Mutations in a nanobody designed against a Bacillota HTH cro/C1-type protein

The starting design was a 122-residue nanobody (VHH), modelled against a helical surface of an HTH cro/C1-type domain-containing protein from Bacillota. All structures were predictions, and all effects on binding were computed from them rather than measured.

Target sequence: MIKKNTDIRKAAKDSGVFLWEIADKLGVSEPTVNRYLRKEMSDNQKAKFFAAIEQVKLEHQAETAND

Starting nanobody: QVQLVETGGGLVQAGGSLRLSCAASGNIYSIVMMGWYRQAPGKQRELVAAIAGKDIIVYADSVQGRFTISRDNAKNAVYLQMNSLTPEDTAVYFCNALVRLRSSPTSVYDYWGQGTQVTVSS

A model of the two together, with the target as the first chain:
Amino acid sequence: MIKKNTDIRKAAKDSGVFLWEIADKLGVSEPTVNRYLRKEMSDNQKAKFFAAIEQVKLEHQAETAND
Amino acid sequence: QVQLVETGGGLVQAGGSLRLSCAASGNIYSIVMMGWYRQAPGKQRELVAAIAGKDIIVYADSVQGRFTISRDNAKNAVYLQMNSLTPEDTAVYFCNALVRLRSSPTSVYDYWGQGTQVTVSS
Repeated sequence: MIKKNTDIRKAAKDSGVFLWEIADKLGVSEPTVNRYLRKEMSDNQKAKFFAAIEQVKLEHQAETAND
Repeated sequence: QVQLVETGGGLVQAGGSLRLSCAASGNIYSIVMMGWYRQAPGKQRELVAAIAGKDIIVYADSVQGRFTISRDNAKNAVYLQMNSLTPEDTAVYFCNALVRLRSSPTSVYDYWGQGTQVTVSS
């Protein structure tokens, strides 16, 4: 089985963050996100994805009392 | 407005170590990500290391195993321990923060330090 960007995929899954939410933060379509994930991304590109995941995660948490 | 204050750069012999520090201050609601980028003469700025949330850490392949990023949430600070330095690590190192401001907590703003020179002699 060939997996690319398994670190990104794991972070999104563990955070409860869907690909369309990442796409929204990146300003691209969901198919574009899927295309990016098919090839191992550069470290700079991965940082942008991790930042998007964290941003969505924080927005989800804003609906609780503790942020 | 947010200010990033960098310290710890300098000149070091190959094989040596340096520790960079960066503290963020200002109108901060929360920090999405903090990290370090570097730019050598004639090259594009590249990621060195970044930390998001509790435990998401990214390292550039070229520094993996030699550099360690850490954070102090109480101080809104990030640190970069650089070991086993080589002349190829010579660059200006920039602190970067992605910040949610108290005045606009639904938006993320990108802030950069002025940069600190790291020079590794052979």

Residues are numbered sequentially along each chain, not by an antibody scheme. In CDR1, Val32 lay against target Ala51, Glu54 and Gln55, and Met33 against target Phe50 and Ala51. In CDR2, Ile56 and Val58 also met target Phe50, while Ala52 met target Glu54. CDR3 placed Arg100 on target Leu58 and Val108 on target Gln55. Framework Leu47 rested on target Asp43 and made a backbone hydrogen bond to target Asn44. Framework Asp61 made one to target Asp43, despite their like charges. Each candidate carried mutations in the nanobody and was compared with the baseline, the best design up to that point.

1. Gly53→Leu with Arg100→Asn was predicted to diminish binding. Gly53 in CDR2 had only grazed target Glu54, and Arg100 had covered target Leu58. The candidate had no reliable pose, so its new contacts were unknown. Leucine may have crowded the loop, or the short asparagine may have left Leu58 exposed.

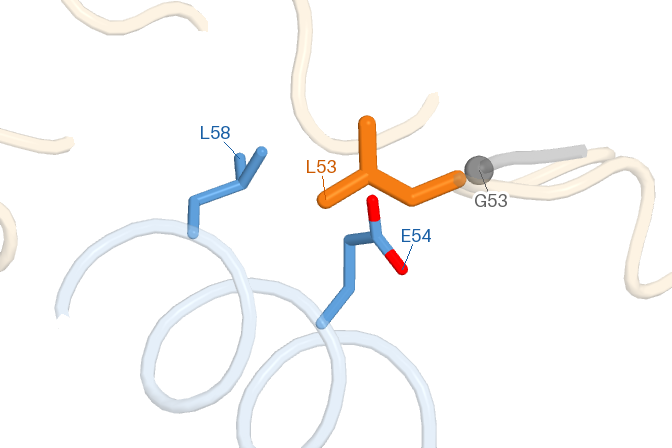
Gly53→Leu overlaid on the baseline pose near target Glu54 and Leu58, with the old side chain gray, the new one orange and target residues blue. In every panel, a dashed line is a polar contact in that particular model; only those that persist from model to model count as bonds in the text.

2. Pairing Tyr29→Phe with Gly53→Ile also diminished predicted binding. Tyr29 in CDR1 had made no consistent target contact, and the candidate could not be placed with confidence. Both candidates with a bulky residue at 53 had now lost ground, which hinted at limited room or a need for glycine's flexibility, although neither tested that position alone.

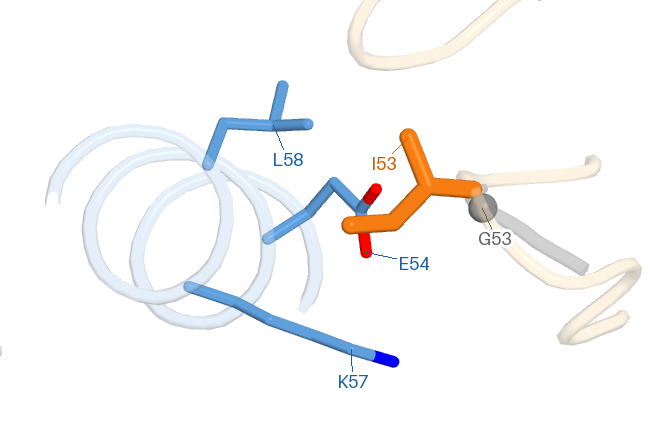
Gly53→Ile overlaid on the baseline pose, with target Glu54, Lys57 and Leu58.

3. Ala52→His was predicted to diminish binding sharply. The alanine's methyl group had sat against target Glu54, and no dependable pose emerged with histidine. The ring was probably too large for a position so close to the target helix.

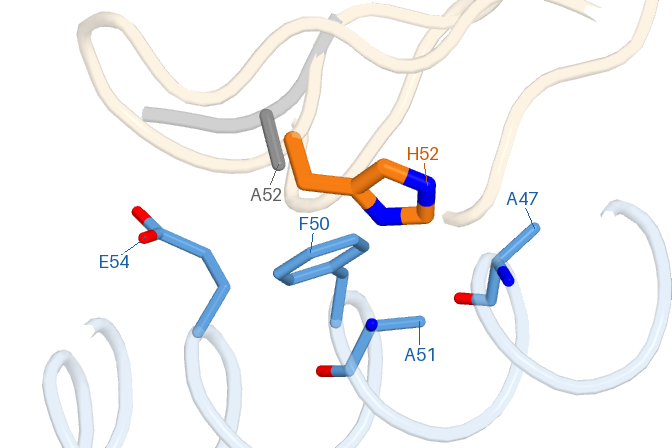
Ala52→His overlaid on the baseline pose, with target Ala47, Phe50, Ala51 and Glu54.

4. With Val108→Leu, predicted binding diminished. Valine had rested on target Gln55, whereas the leucine candidate's placement was uncertain. Both side chains are hydrophobic, so size or shape was the likelier cause.

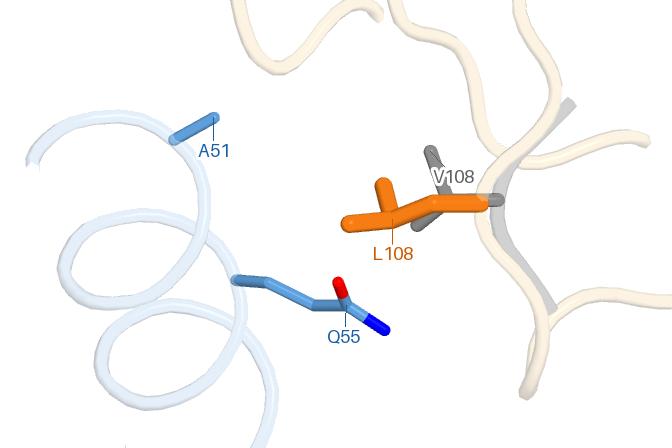
Val108→Leu overlaid on the baseline pose, with target Ala51 and Gln55.

5. Val58→Lys brought a large predicted drop in binding. Valine had given target Phe50 a compact nonpolar partner. A long, charged side chain presumably suited that ring poorly, although the pose was too uncertain to show how.

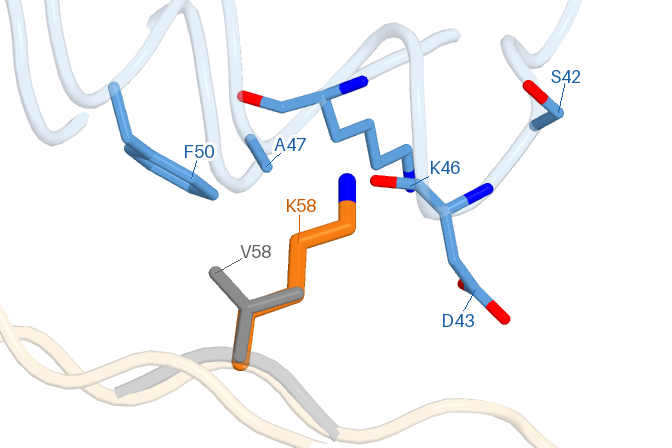
Val58→Lys overlaid on the baseline pose, with target Ser42, Asp43, Lys46, Ala47 and Phe50.

6. Arg100→Ile and Val108→Thr together were predicted to diminish binding. They altered the CDR3 residues lying on target Leu58 and Gln55, and left no trustworthy pose. Isoleucine lacks arginine's reach, and threonine exchanges a valine methyl for a hydroxyl; either could have been responsible.

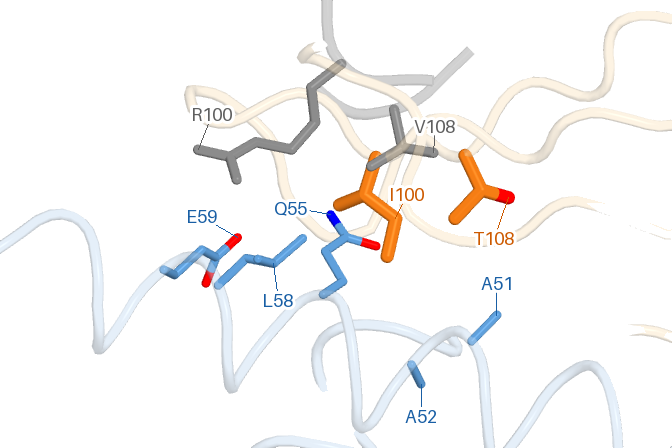
Arg100→Ile and Val108→Thr overlaid on the baseline pose, with target Ala51, Ala52, Gln55, Leu58 and Glu59.

7. Thr106→Tyr was expected to diminish binding. This CDR3 threonine had only brushed target Gln55, and the tyrosine candidate had no well-defined placement. The contacts did not explain the loss.

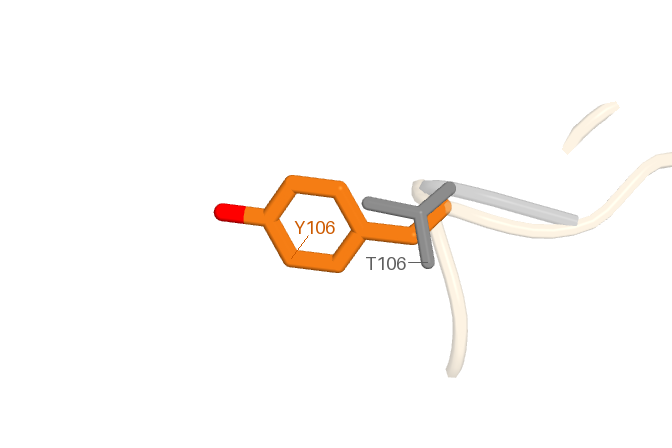
Thr106→Tyr overlaid on the baseline pose, with no target residue close enough to be drawn.

8. For Ser30→Trp, the prediction was again diminished binding. Ser30 in CDR1 had made marginal contact with target Leu58. Tryptophan offers much more nonpolar surface, but no reliable pose resulted, perhaps because its ring system did not fit there.

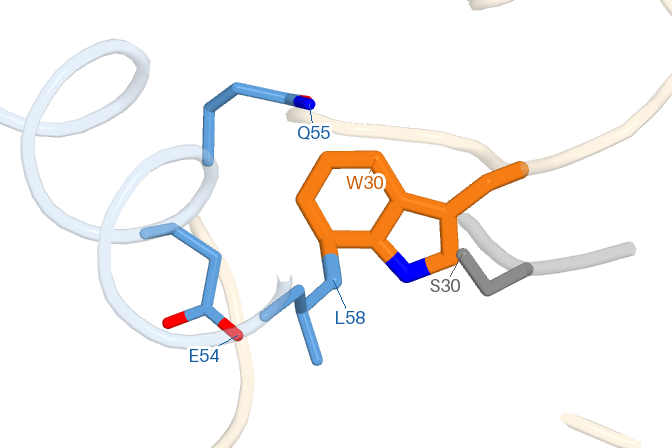
Ser30→Trp with target Glu54, Gln55 and Leu58.

9. Tyr29→Arg was predicted to boost binding, and the candidate became the baseline. Neither residue contacted the target consistently, but nanobody Val58 gained a contact with target Asp43. The benefit may have been indirect, through loop conformation or long-range attraction to acidic target residues; the contacts did not establish a cause.

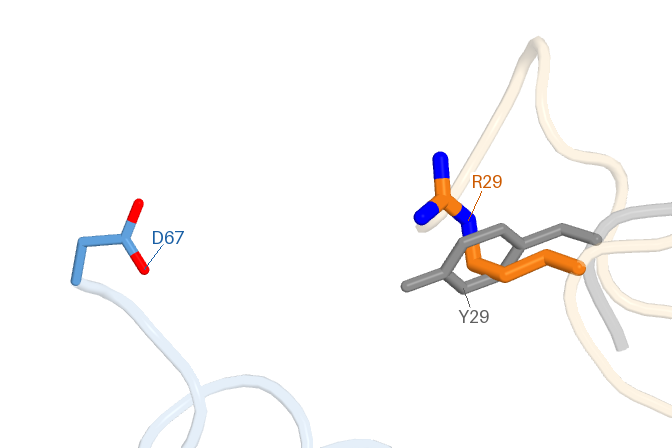
Tyr29→Arg with target Asp67.

10. Val58→Ala greatly diminished predicted binding. Valine had by now been touching both target Asp43 and Phe50, and the alanine candidate lacked a credible pose. Since both shortening the side chain and making it long and charged had been costly, the site appeared to need a nonpolar group of about valine's size.

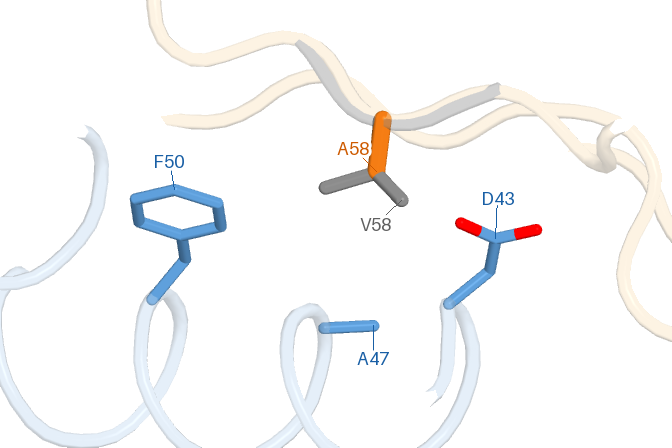
Val58→Ala overlaid on the baseline pose, with target Asp43, Ala47 and Phe50.

11. Val108→Ile was predicted to diminish binding substantially. Isoleucine keeps valine's branching and adds just one carbon, yet the contact with target Gln55 gave way to an uncertain pose. Taken with the leucine result, this suggested little spare room at position 108.

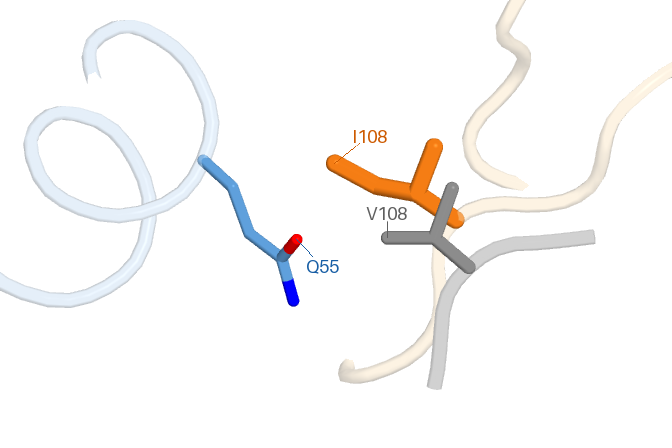
Val108→Ile with target Gln55.

12. Combining Ile31→Val with Arg100→Pro diminished predicted binding. Ile31 in CDR1 had lightly touched target Leu58, on which Arg100 lay, and the candidate was not placed reliably. Both mutations shortened side chains near that leucine, and proline also constrains the backbone, but their effects could not be separated.

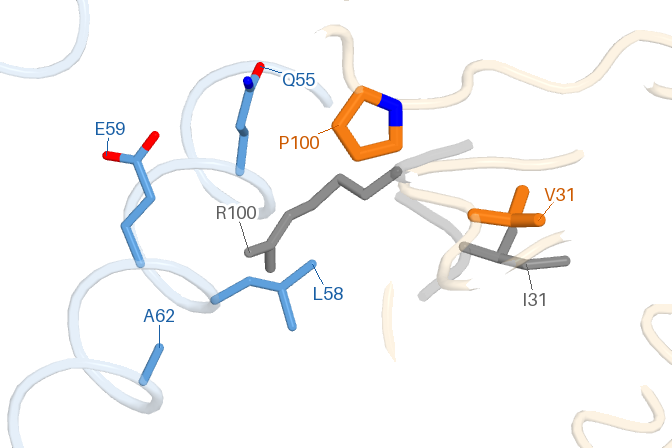
Arg100→Pro and Ile31→Val with target Gln55, Leu58, Glu59 and Ala62.

13. Leu98→Asp caused a steep fall in predicted binding. Leu98 in CDR3 had made only slight contact with target Ala51, and no convincing pose was obtained with aspartate. The leucine may have supported the loop or maintained a nonpolar environment that a small polar residue could not.

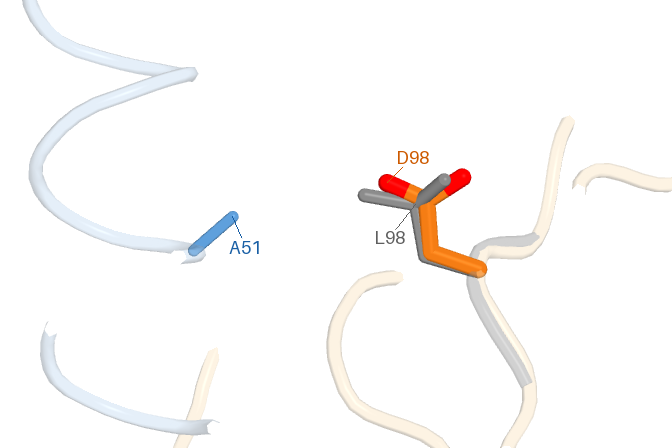
Leu98→Asp overlaid on the baseline pose, with target Ala51.

14. Tyr59→Lys with Arg100→Tyr was predicted to boost binding, and both joined Arg29 in the baseline. Lys59 in CDR2, like the tyrosine before it, only skimmed target Asp43. Tyr100 retained the contact with target Leu58 and added a hydrogen bond to target Glu59, a natural pairing for a ring tipped with a hydroxyl. That bond was a plausible source of the gain, but lysine's charge near Asp43 may also have helped, and neither mutation was tested alone.

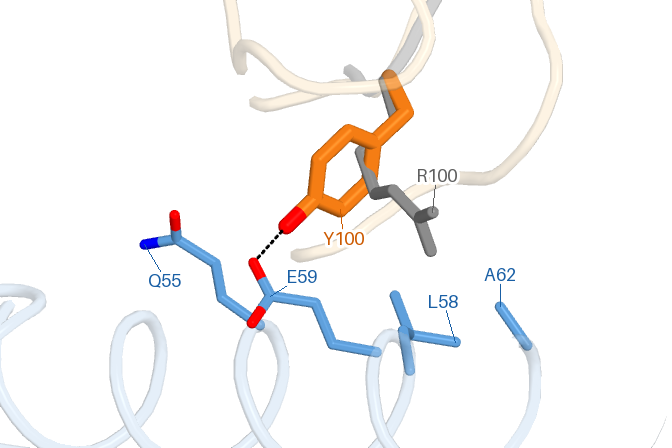
Arg100→Tyr with target Gln55, Leu58, Glu59 and Ala62.

15. Leu98→Ser and Tyr100→Lys were together predicted to diminish binding markedly. Ser98 lost the leucine's light contacts with target Ala51 and Gln55. Lys100 only grazed target Leu58 and Glu59, without the hydrogen bond, and nanobody Leu47 no longer lay against target Asn44. A charge complementary to Glu59 thus did not rescue the candidate, although either mutation could have driven the loss.

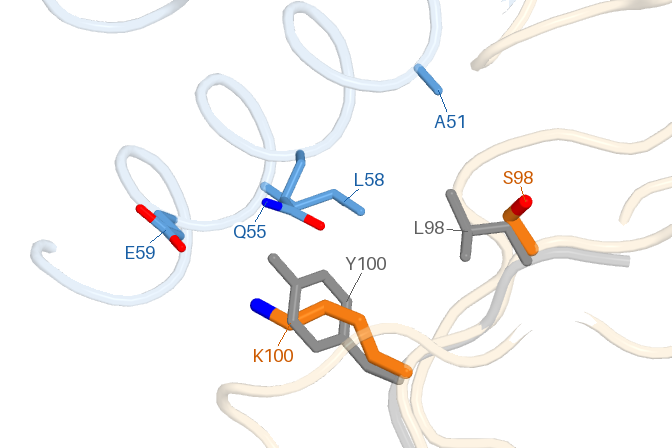
Tyr100→Lys and Leu98→Ser with target Ala51, Gln55, Leu58 and Glu59.

16. Ile56→Asn boosted predicted binding and was carried into the baseline. Asparagine lay against target Phe50 as isoleucine had, so this contact did not require a hydrophobic side chain. Nanobody Leu47 again lost its contact with target Asn44, which was evidently dispensable. The contacts left the gain unexplained, though an amide may have suited a partly exposed position.

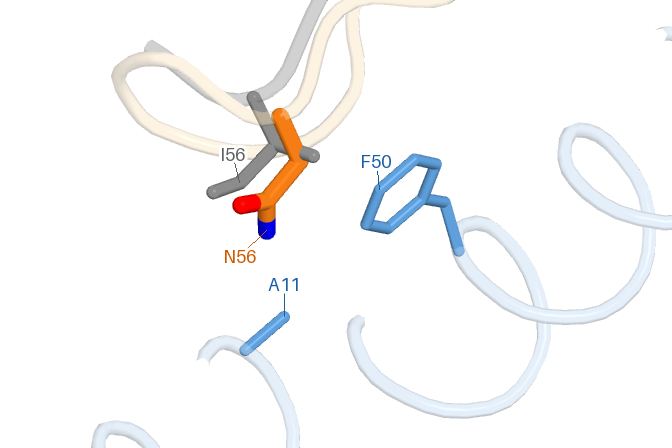
Ile56→Asn with target Ala11 and Phe50.

17. Tyr109→Gly left predicted binding essentially unchanged, and the baseline kept tyrosine. Neither residue at this CDR3 position made a persistent target contact, consistent with the ring contributing little to the interface.

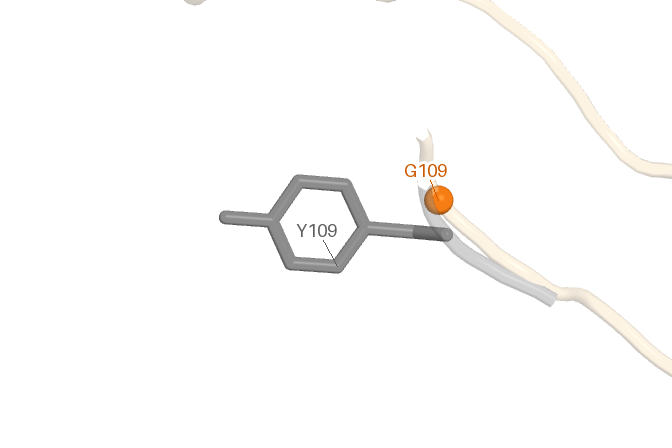
Tyr109→Gly, with no target residue close enough to be drawn.

Candidate 16 was the best design overall, carrying Tyr29→Arg, Ile56→Asn, Tyr59→Lys and Arg100→Tyr. It was predicted to bind far better than the starting design, and its interface was modelled with confidence.

Final nanobody: QVQLVETGGGLVQAGGSLRLSCAASGNIRSIVMMGWYRQAPGKQRELVAAIAGKDNIVKADSVQGRFTISRDNAKNAVYLQMNSLTPEDTAVYFCNALVYLRSSPTSVYDYWGQGTQVTVSS

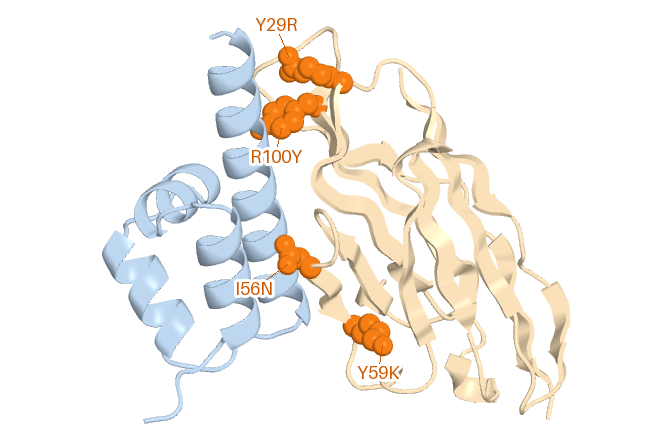
The final complex, with the target pale blue, the nanobody pale orange and the side chains that differ from the start as orange spheres.

The predictions favored a close fit along the target's helical face from Asp43 to Glu59. Target Phe50 was surrounded by nanobody Ala52, Asn56 and Val58, the last also reaching target Asp43, Lys46 and Ala47. Nanobody Val32 and Met33 covered target Ala51 and its neighbors, and Leu47 rested on target Asp43; these three were never varied. Farther along, nanobody Val108 met target Gln55, Ser30 met target Leu58, and Tyr100 lay on both while hydrogen bonding to target Glu59.

The favored nanobody side chains were compact nonpolar ones at 52, 58 and 108, small residues at 30 and probably 53, leucine at 98, asparagine at 56 and arginine at 29. Tyrosine at 100 was favored in combination with lysine at 59. The predictions argued against added bulk at 30, 52, 106 and 108, against alanine or lysine at 58, and against aspartate, and possibly any small polar residue, at 98. Nanobody Asp61 remained close to the like charge of target Asp43, and whether relieving that would help was untested.